The starting design is an antibody Fv, a paired VH and VL, modelled against a HicB family antitoxin from a Poribacteria bacterium, the antitoxin half of a type II toxin-antitoxin system. Every structure described here is a computer model, and every verdict on binding is a prediction drawn from the modelled interface, not a measurement. Residues are numbered sequentially along each chain.

Target sequence: MVAMGYKDYIAHIFYSEEDGCFVGDLVGIRDIVCFHADSLEEIRTVFEETVNDYVLMCEELGRPAQKPVLENQAVAAG

Starting design: VH: EVQLVESGGGLIQPGGSLRLSCAASGLTSPGFPLSWVRQAPGKGLEWVSVLAQRDLTRYAGSVKGRFTISRDNSKNTLYLQMNSLRAEDTAVYYCARGGPSGEMDVWGQGTTVTVSS VL: DIQMTQSPSSLSASVGDRVTITCRASQSIGYSLNWYQQKPGKAPKLLIYAADYLESGVPSRFSGSGSGTDFTLTISSLQPEDFATYYCQQIDKSGTITFGPGTKVDIK

Co-folded model of the target and the binder:
């Protein structure tokens, strides 16, 4: 499992044997934002595009894009 | 305003094939997931398939291997190709737009598929 | 696969009653639970998203609560127009979606 950051978002990335590709999830938010790529070379670009698209989707829905709750990890456990 | 209009339903014999279409208007962001959800007469809602960002696809186990979701970006149209149809596939088929929480905030009015000999 | 259950399967209540519908997931889904209302012959209508956020245009008598495996939809004061079937719906990390079996609410 690999972690990456972009515009305050963090993704956890792993290889999915079921899907035959790399899969990433944004962490620390309630929204379900995921992406995939066939190689680690592609995954950074896909991650960044996914974050940008997520922000645009939230704007179109009229909702603030959620920011990760990564400080005070004990709060996330509650 | 976002609108979804399904079409392509009809009467088909078991074993047949049918392609449903969902014409979308008012969508401006490429990241919106689009789903097919069906409802058999007198029954509850059953999710069928989703086409998510960057063409990630998922299928319900009951249709996996028989149904294929796809889209034509030039036409803003979502498709559901249904092969090897069975009587239990009889339902109203809805197209729905998803949001970032997996919610479906815009629904079409549905198109009816009847699989009968 | 994540299984969803709803309780009760049906109920009858009077106008003004507080109605509570529960939804349970077979494993933790965090806050990834949405609620819908469906009236006969109509497409479903989103009420609550992400466990407890009220969708725009939905009356404030509707509220959602819960996280993990147990979730509740509450109608604080049932109105005649609330006669409908209510569904919960989850999405898992893989993007797979499951609806609950539904709860039918009849007005006495």
């Amino acid at each position: 499992m690999v972690a990456m950051g972009y515009k305050d978002y963090i993704a956890h990335i792993f290889y999915s044997e079921e899907d035959g590709c790399f899969v990433g999830d944004l962490v620390g938010i309630r929204d379900i934002v995921c992406f995939h790529a066939d190689s680690l070379e592609e995954i950074r670009t896909v991650f960044e595009e996914t974050v940008n698209d997520y922000v645009l989707m939230c704007e179109e829905l009229g909702r603030p894009a959620q920011k990760p709750v990564l400080e005070n990890q004990a709060v996330a456990a509650g | 305003e976002v609108q979804l209009v399904e079409s392509g339903g009809g009467l088909i014999q078991p074993g047949g094939s049918l392609r449903l279409s969902c014409a979308a208007s008012g969508l401006t962001s490429p990241g919106f997931p689009l789903s097919w959800v069906r409802q058999a007469p007198g029954k509850g809602l059953e999710w069928v398939s989703v086409l998510a960002q960057r063409d990630l696809t998922r299928y319900a186990g009951s249709v996996k291997g028989r149904f294929t979701i796809s889209r034509d970006n030039s036409k803003n149209t979502l498709y559901l190709q249904m092969n090897s149809l069975r009587a239990e596939d009889t339902a109203v088929y809805y197209c729905a737009r998803g949001g970032p929480s997996g919610e479906m905030d815009v629904w079409g009015q549905g198109t009816t598929v009847t699989v009968s000999s | 696969d994540i299984q969803m259950t709803q309780s009760p399967s049906s109920l009858s209540a009077s106008v003004g009653d507080r109605v509570t519908i529960t939804c349970r997931a077979s494993q933790s889904i965090g806050y990834s639970l949405n609620w819908y209302q469906q009236k006969p012959g109509k497409a479903p209508k989103l009420l609550i998203y992400a466990a407890d956020y009220l969708e725009s245009g939905v009356p404030s008598r509707f509220s959602g609560s819960g996280s993990g495996t147990d979730f509740t939809l509450t109608i604080s004061s049932l109105q005649p127009e609330d006669f409908a079937t209510y569904y919960c719906q989850q999405i898992d990390k893989s993007g797979t979606i499951t609806f609950g079996p539904g709860t039918k609410v009849d007005i006495k």

In the model, VH covers most of the site. T28 and S29 hydrogen-bond to the target's E60, where R97 also forms a salt bridge, while F32 and P100 pack around M57 and L61 on the same helix. Further along that helix, R54 pairs with E49 and Q53 hydrogen-bonds to D53. L56 rests on H36 in a neighbouring strand, and R58 reaches D19. S101 hydrogen-bonds to D31, and E103 pairs with R63. VL sits over the target's two arginines: Y31, A50, D52 and Y53 gather at R30, Y49 and E55 at R63. The target therefore offers acidic patches to VH, two basic residues mostly to VL, and a greasy strip between.

The first candidate combines VH R58N with VL Y49Q. Looking at this pair, the predicted binding verdict is unfavorable, so the starting design remains the current lead. R58 had paired with the target's D19, and N58 finds no steady partner. Q49 still hydrogen-bonds to and packs against R63, but nearby E55 loses its salt bridge to that arginine. The loss of charge pairing probably contributes, though the two changes are not separated.

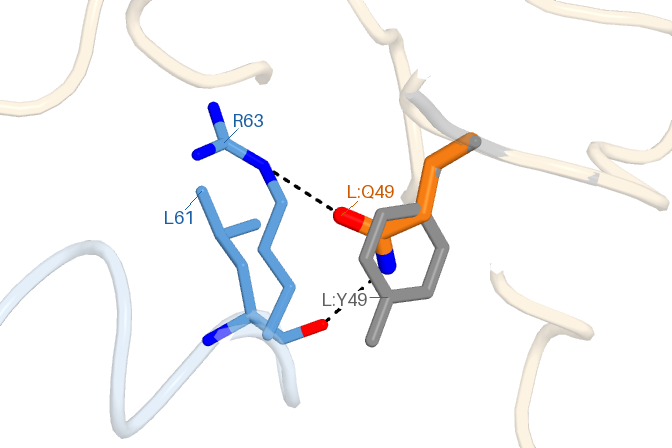
Close-up of VL Y49Q beside target residues L61 and R63, with the old side chain in gray, the new one in orange and the target in blue. Each close-up shows one of several predicted models, with close polar atoms joined by dashes; the discussion ignores those that don't recur across predictions.

The next candidate carries VH P30F + F32M. Under these changes, the interface with the target is predicted to become neither stronger nor weaker, and the current lead stays. Position 30 touches nothing steadily before or after. M32 packs on M57, E60 and L61 just as F32 did, which suggests that this greasy spot accepts either side chain. L56 loses its packing on H36 and VL Y49 its hydrogen bond to R63, without a visible penalty.

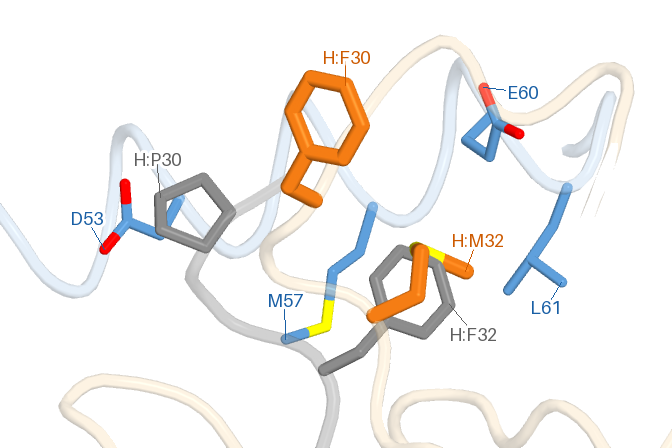
Close-up of VH P30F and F32M with target residues D53, M57, E60 and L61.

VH S101A + VL G95Y follows. Under this pair, predicted affinity for the target goes up, and both changes pass into the current lead. A101 gives up the hydrogen bond S101 made to D31 and only grazes that residue. Y95, where glycine had no steady contact, packs on I32 and C34. The new aromatic surface is a likely source of the gain, but the alanine's share is unknown.

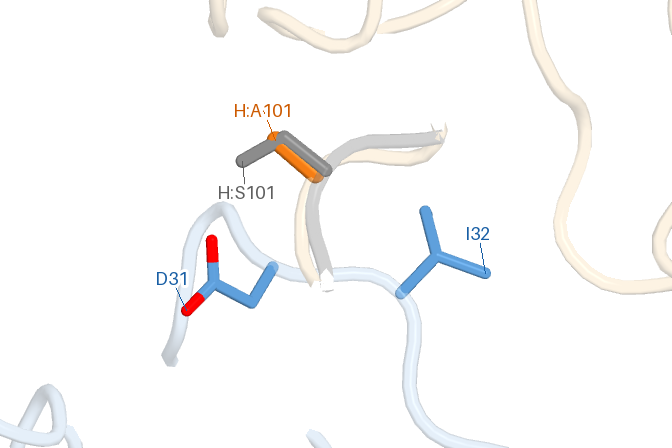
Close-up of VH S101A with target residues D31 and I32.

Another candidate joins VH T28V + E103A to VL Y53H. With these in place, binding to the target is predicted to be weaker than for the current lead, which is kept. V28 cannot replace the side-chain hydrogen bond T28 makes to E60, and A103 drops the salt bridge to R63. H53, like Y53 before it, merely grazes R30. Two polar contacts vanish together, so the blame cannot be divided.

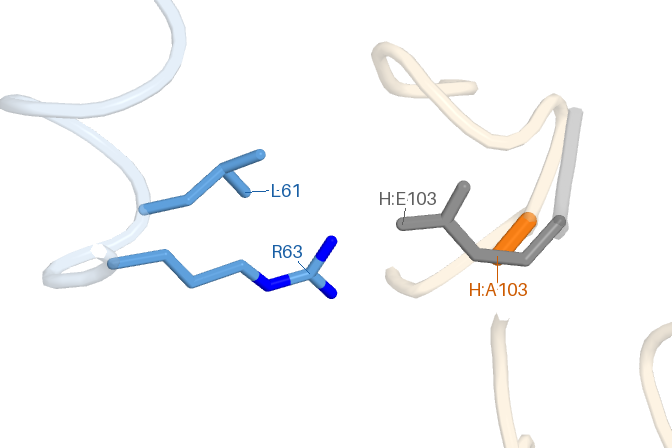
Close-up of VH E103A with target residues L61 and R63.

VH Q53L + E103M comes next. Computationally, the binder carrying these changes is predicted to bind unfavorably compared with the current lead, and neither is retained. L53 makes the same light contacts as Q53 with V33, C34 and M57, adding T50. M103 packs on R63 but, being uncharged, cannot form the salt bridge E103 had there, which is the plainest candidate for the loss.

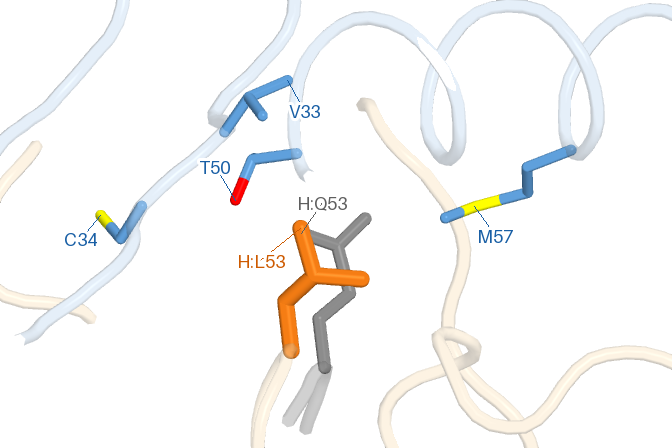
Close-up of VH Q53L with target residues V33, C34, T50 and M57.

In the following candidate, VH carries Q53V + L56Q. Looking at this pair, the predicted verdict is unfavorable, and the current lead stands. V53 keeps only a light touch on C34. Q56 no longer packs on H36, perhaps because a polar side chain suits that surface less well than leucine. Elsewhere, K64 loses its salt bridge to E18, and VL I91 and Y95 lose packing on I32 and C34 respectively.

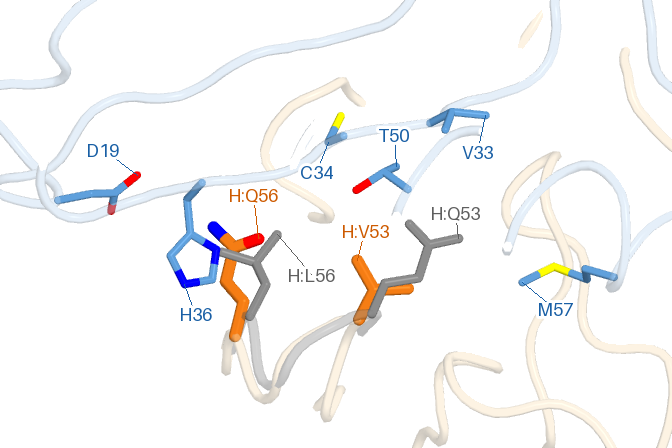
Close-up of VH Q53V and L56Q with target residues D19, V33, C34, H36, T50 and M57.

VH F32W + D55Y is then placed on the same lead. Under these changes, the interface is predicted to become neither stronger nor weaker, and they are not adopted. W32 packs on the same M57, E60 and L61 as F32, and Y55 lies as loosely against H36 as D55 did. T28 and R97 gain contacts with E60, and P100 with C58; the contacts do not explain why these additions bring no benefit.

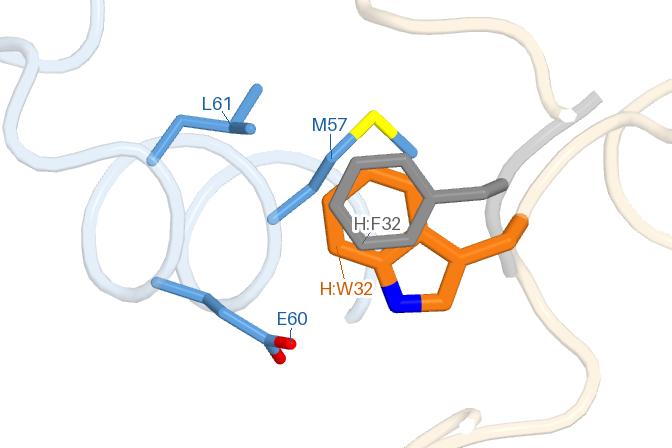
Close-up of VH F32W with target residues M57, E60 and L61.

The next two changes are both in VL: S32N + Y53D. Under them, predicted affinity goes up, and both join the current lead. The contacts do not account for this. N32 lies as lightly against R30 and I32 as S32 did, D53 has no steady contact, and D52 even loses its salt bridge to R30. An added negative charge near R30 may help at longer range, but that is only an inference.

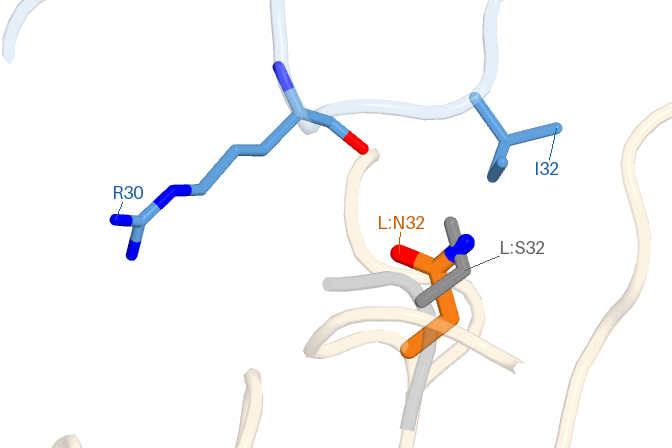
Close-up of VL S32N with target residues R30 and I32.

VH R54F + D55R is now combined with VL Y49Q. With these in place, binding is predicted to be weaker than for the current lead, which is unchanged. R54 forms salt bridges with E49 and D53; F54 packs on V46, E49 and T50 but cannot pair with the acids. The backbone hydrogen bond from position 54 to H36 survives. R55 only grazes H36, and Q49 keeps its hydrogen bond to R63 while losing the packing. The missing charge at 54 is a reasonable suspect.

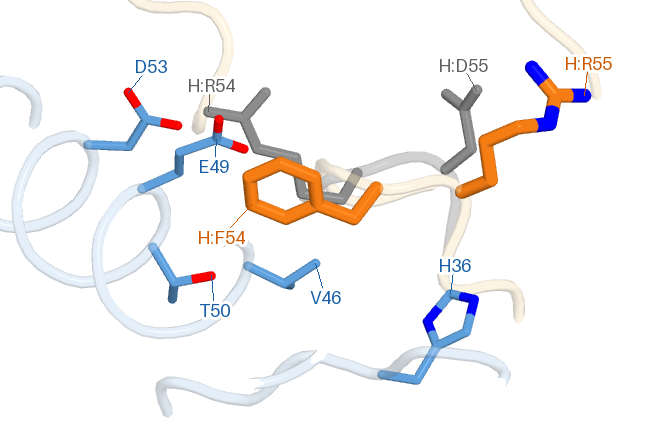
Close-up of VH R54F and D55R with target residues H36, V46, E49, T50 and D53.

VH A52Q + E103D with VL I91Q forms the next candidate. Computationally, this binder is predicted to bind favorably compared with the current lead, and all three changes are carried forward. Q52 packs on C34, where A52 had no steady contact. D103 preserves the salt bridge to R63, and Q91 still packs on I32. Alongside, the side chain of Q53 gains a hydrogen bond to the backbone of I32 and packs on C34. The fuller contact with this strand probably helps, though no single change can claim the gain.

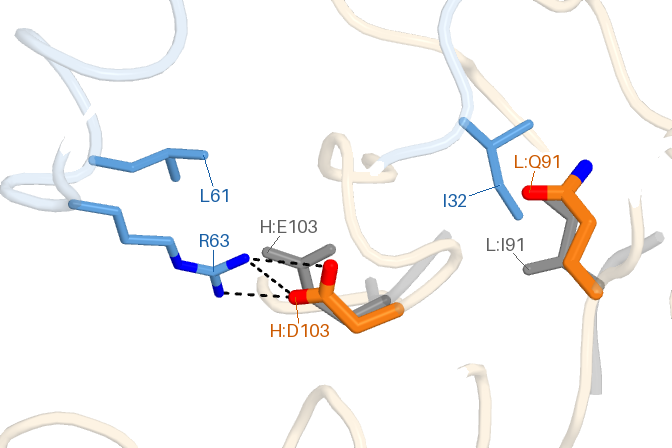
Close-up of VH E103D and VL I91Q with target residues I32, L61 and R63.

Against this new lead comes VH L56A + D105Y with VL Y95S. Looking at the three together, the predicted verdict is strongly unfavorable, and the lead is kept. L56 now packs on D19, V23, C34 and H36, whereas A56 only brushes H36. S95 likewise loses the packing Y95 had on I32 and C34. Y105 gains M57 and L61, yet F32 loses its hold on E60 and L61. Shrinking two packed side chains at once plausibly outweighs the new tyrosine.

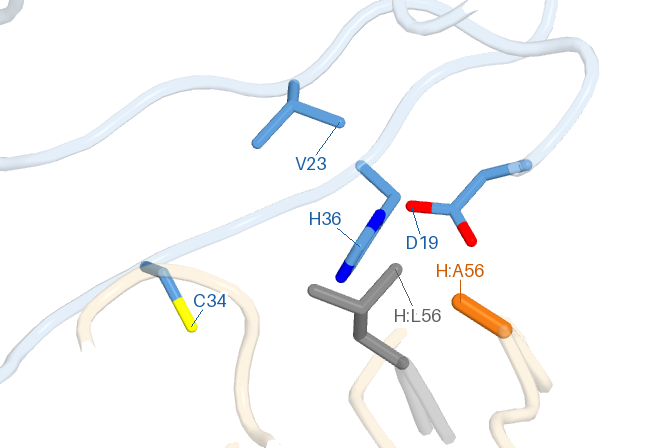
Close-up of VH L56A with target residues D19, V23, C34 and H36.

VH S29A + G102R and VL K93R are tried next. Under these changes, the interface is predicted to become much weaker, and none is kept. A29 retains the backbone hydrogen bond to E60 but not the side-chain one. R102 gains packing on I32 and a hydrogen bond to its backbone. R93 exchanges a hydrogen bond to the backbone of L26 for a salt bridge with D25. Meanwhile Q52 and Q53 lose their packing on C34, and Q53 its hydrogen bond to I32. The added positive charge evidently does not compensate in the model.

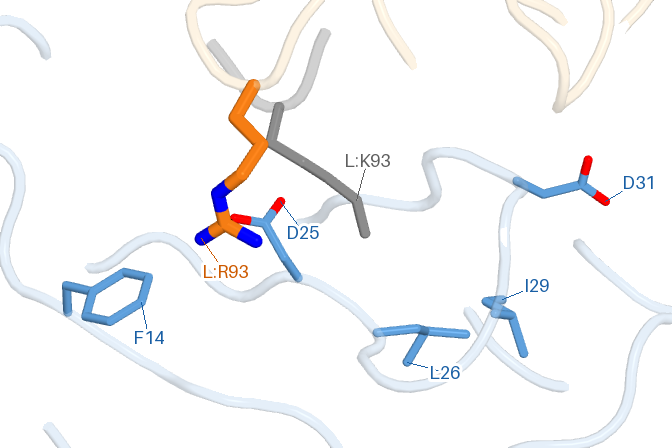
Close-up of VL K93R with target residues F14, D25, L26, I29 and D31.

A further candidate pairs VH R58K with A101Y. Under this pair, predicted affinity falls sharply, and the lead stays. K58 keeps the salt bridge to D19 and adds one to E18. Y101 packs on R30 and D31 and hydrogen-bonds to D31 and Q66, where A101 made only light contact. Even so, Q53, L56 and P100 each lose packing, so the bulk of tyrosine may disturb its surroundings.

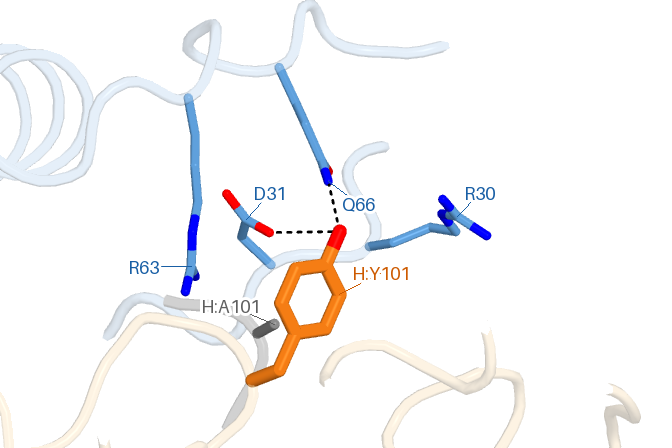
Close-up of VH A101Y with target residues R30, D31, R63 and Q66.

VH R58Y is then combined with VL N32V. With both in place, binding is predicted to be far weaker than for the current lead, which is retained. Y58 loses the salt bridge to D19 and merely grazes H36. V32 still packs on I32, but its side chain cannot make the hydrogen bond N32 now forms with the backbone of R30. Both changes remove a polar contact, and their effects remain entangled.

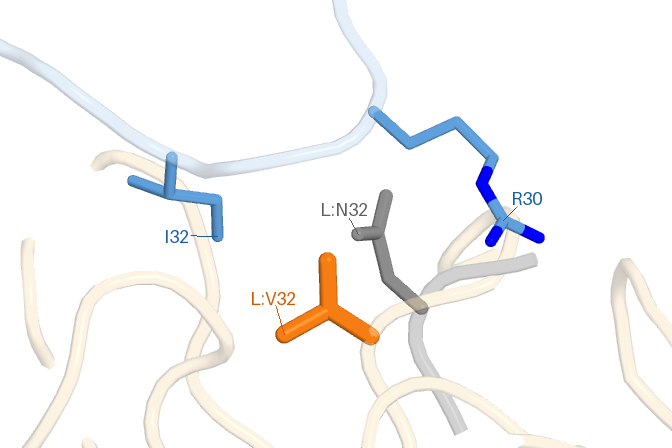
Close-up of VL N32V with target residues R30 and I32.

VH Q52L + A101D follows. Computationally, the binder carrying this pair is predicted to bind unfavorably compared with the current lead, and neither change is adopted. L52 packs on C34 as Q52 does. D101 gains a salt bridge to R63, but it also puts a negative charge close to the target's D31, which may offset the benefit. L56 loses packing on C34, and VL K93 its hydrogen bond to L26.

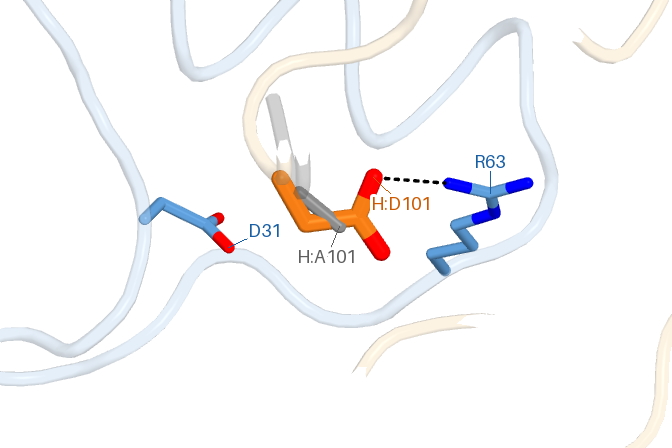
Close-up of VH A101D with target residues D31 and R63.

VH Q52G + A101Q meets VL Q91S in the next candidate. Looking at these three, the predicted verdict is strongly unfavorable, and the lead holds. G52 has no side chain to pack on C34, and S91 only skims I32. Q101 gains hydrogen bonds to D31 and the backbone of R30, but Q53 loses its contacts with I32 and C34. Lost packing along this strand is the likeliest reason.

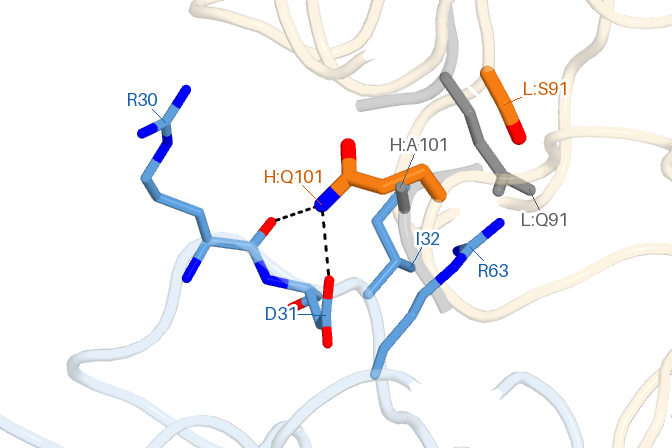
Close-up of VH A101Q and VL Q91S with target residues R30, D31, I32 and R63.

The best design overall is thus the one carrying VH A52Q, S101A and E103D with VL S32N, Y53D, I91Q and G95Y. Its binding is predicted to be far stronger than that of the starting design.

Best design: VH: EVQLVESGGGLIQPGGSLRLSCAASGLTSPGFPLSWVRQAPGKGLEWVSVLQQRDLTRYAGSVKGRFTISRDNSKNTLYLQMNSLRAEDTAVYYCARGGPAGDMDVWGQGTTVTVSS VL: DIQMTQSPSSLSASVGDRVTITCRASQSIGYNLNWYQQKPGKAPKLLIYAADDLESGVPSRFSGSGSGTDFTLTISSLQPEDFATYYCQQQDKSYTITFGPGTKVDIK

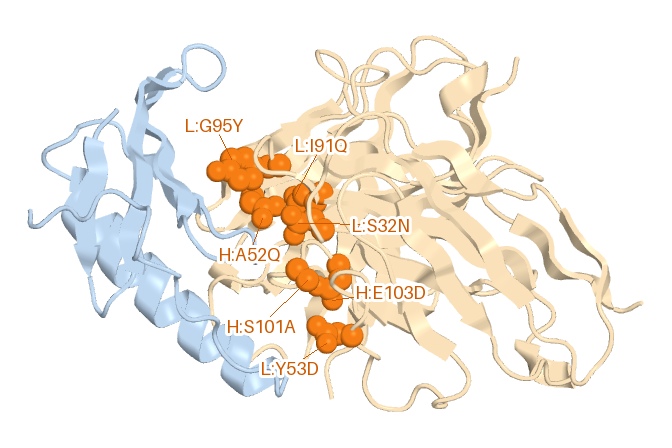
The whole modelled complex, with the target in pale blue, the binder in pale orange and the side chains that differ from the starting design as orange spheres.

Every candidate changes several residues at once, so what follows is what the predictions favor, not proof for any single position. On VH, they favor charge matched to charge. Position 103 wants an acid facing the target's R63: aspartate appears in an improved candidate, while alanine and methionine appear in weaker ones. R54, facing E49 and D53, and R58, facing D19, are best left alone; lysine at 58 keeps the pairing, but its only trial is confounded by A101Y. T28 and S29 should probably keep their side-chain hydroxyls for E60.

The strand around C34 and H36 wants well-filled contact. Leucine at VH 56 is favored over glutamine or alanine, and glutamine at 52 over glycine, with leucine there also in a weaker candidate. Q53 is better kept than replaced by leucine or valine. Position 32 is more forgiving, since phenylalanine, methionine and tryptophan all pack on the helix and fare alike.

On VL, the predictions favor a tyrosine at 95 over glycine or serine, a glutamine at 91 that reaches I32, an asparagine at 32 and the existing lysine at 93. Y49 is also worth keeping, as glutamine appears there only in weaker candidates.

The main thing to avoid is judging a change by the contacts it adds. At VH 101, tyrosine, glutamine and aspartate all gain polar contacts, yet each appears in a weaker candidate than the small alanine. A new hydrogen bond or salt bridge looks worthwhile only when the packing and charge pairs around it survive.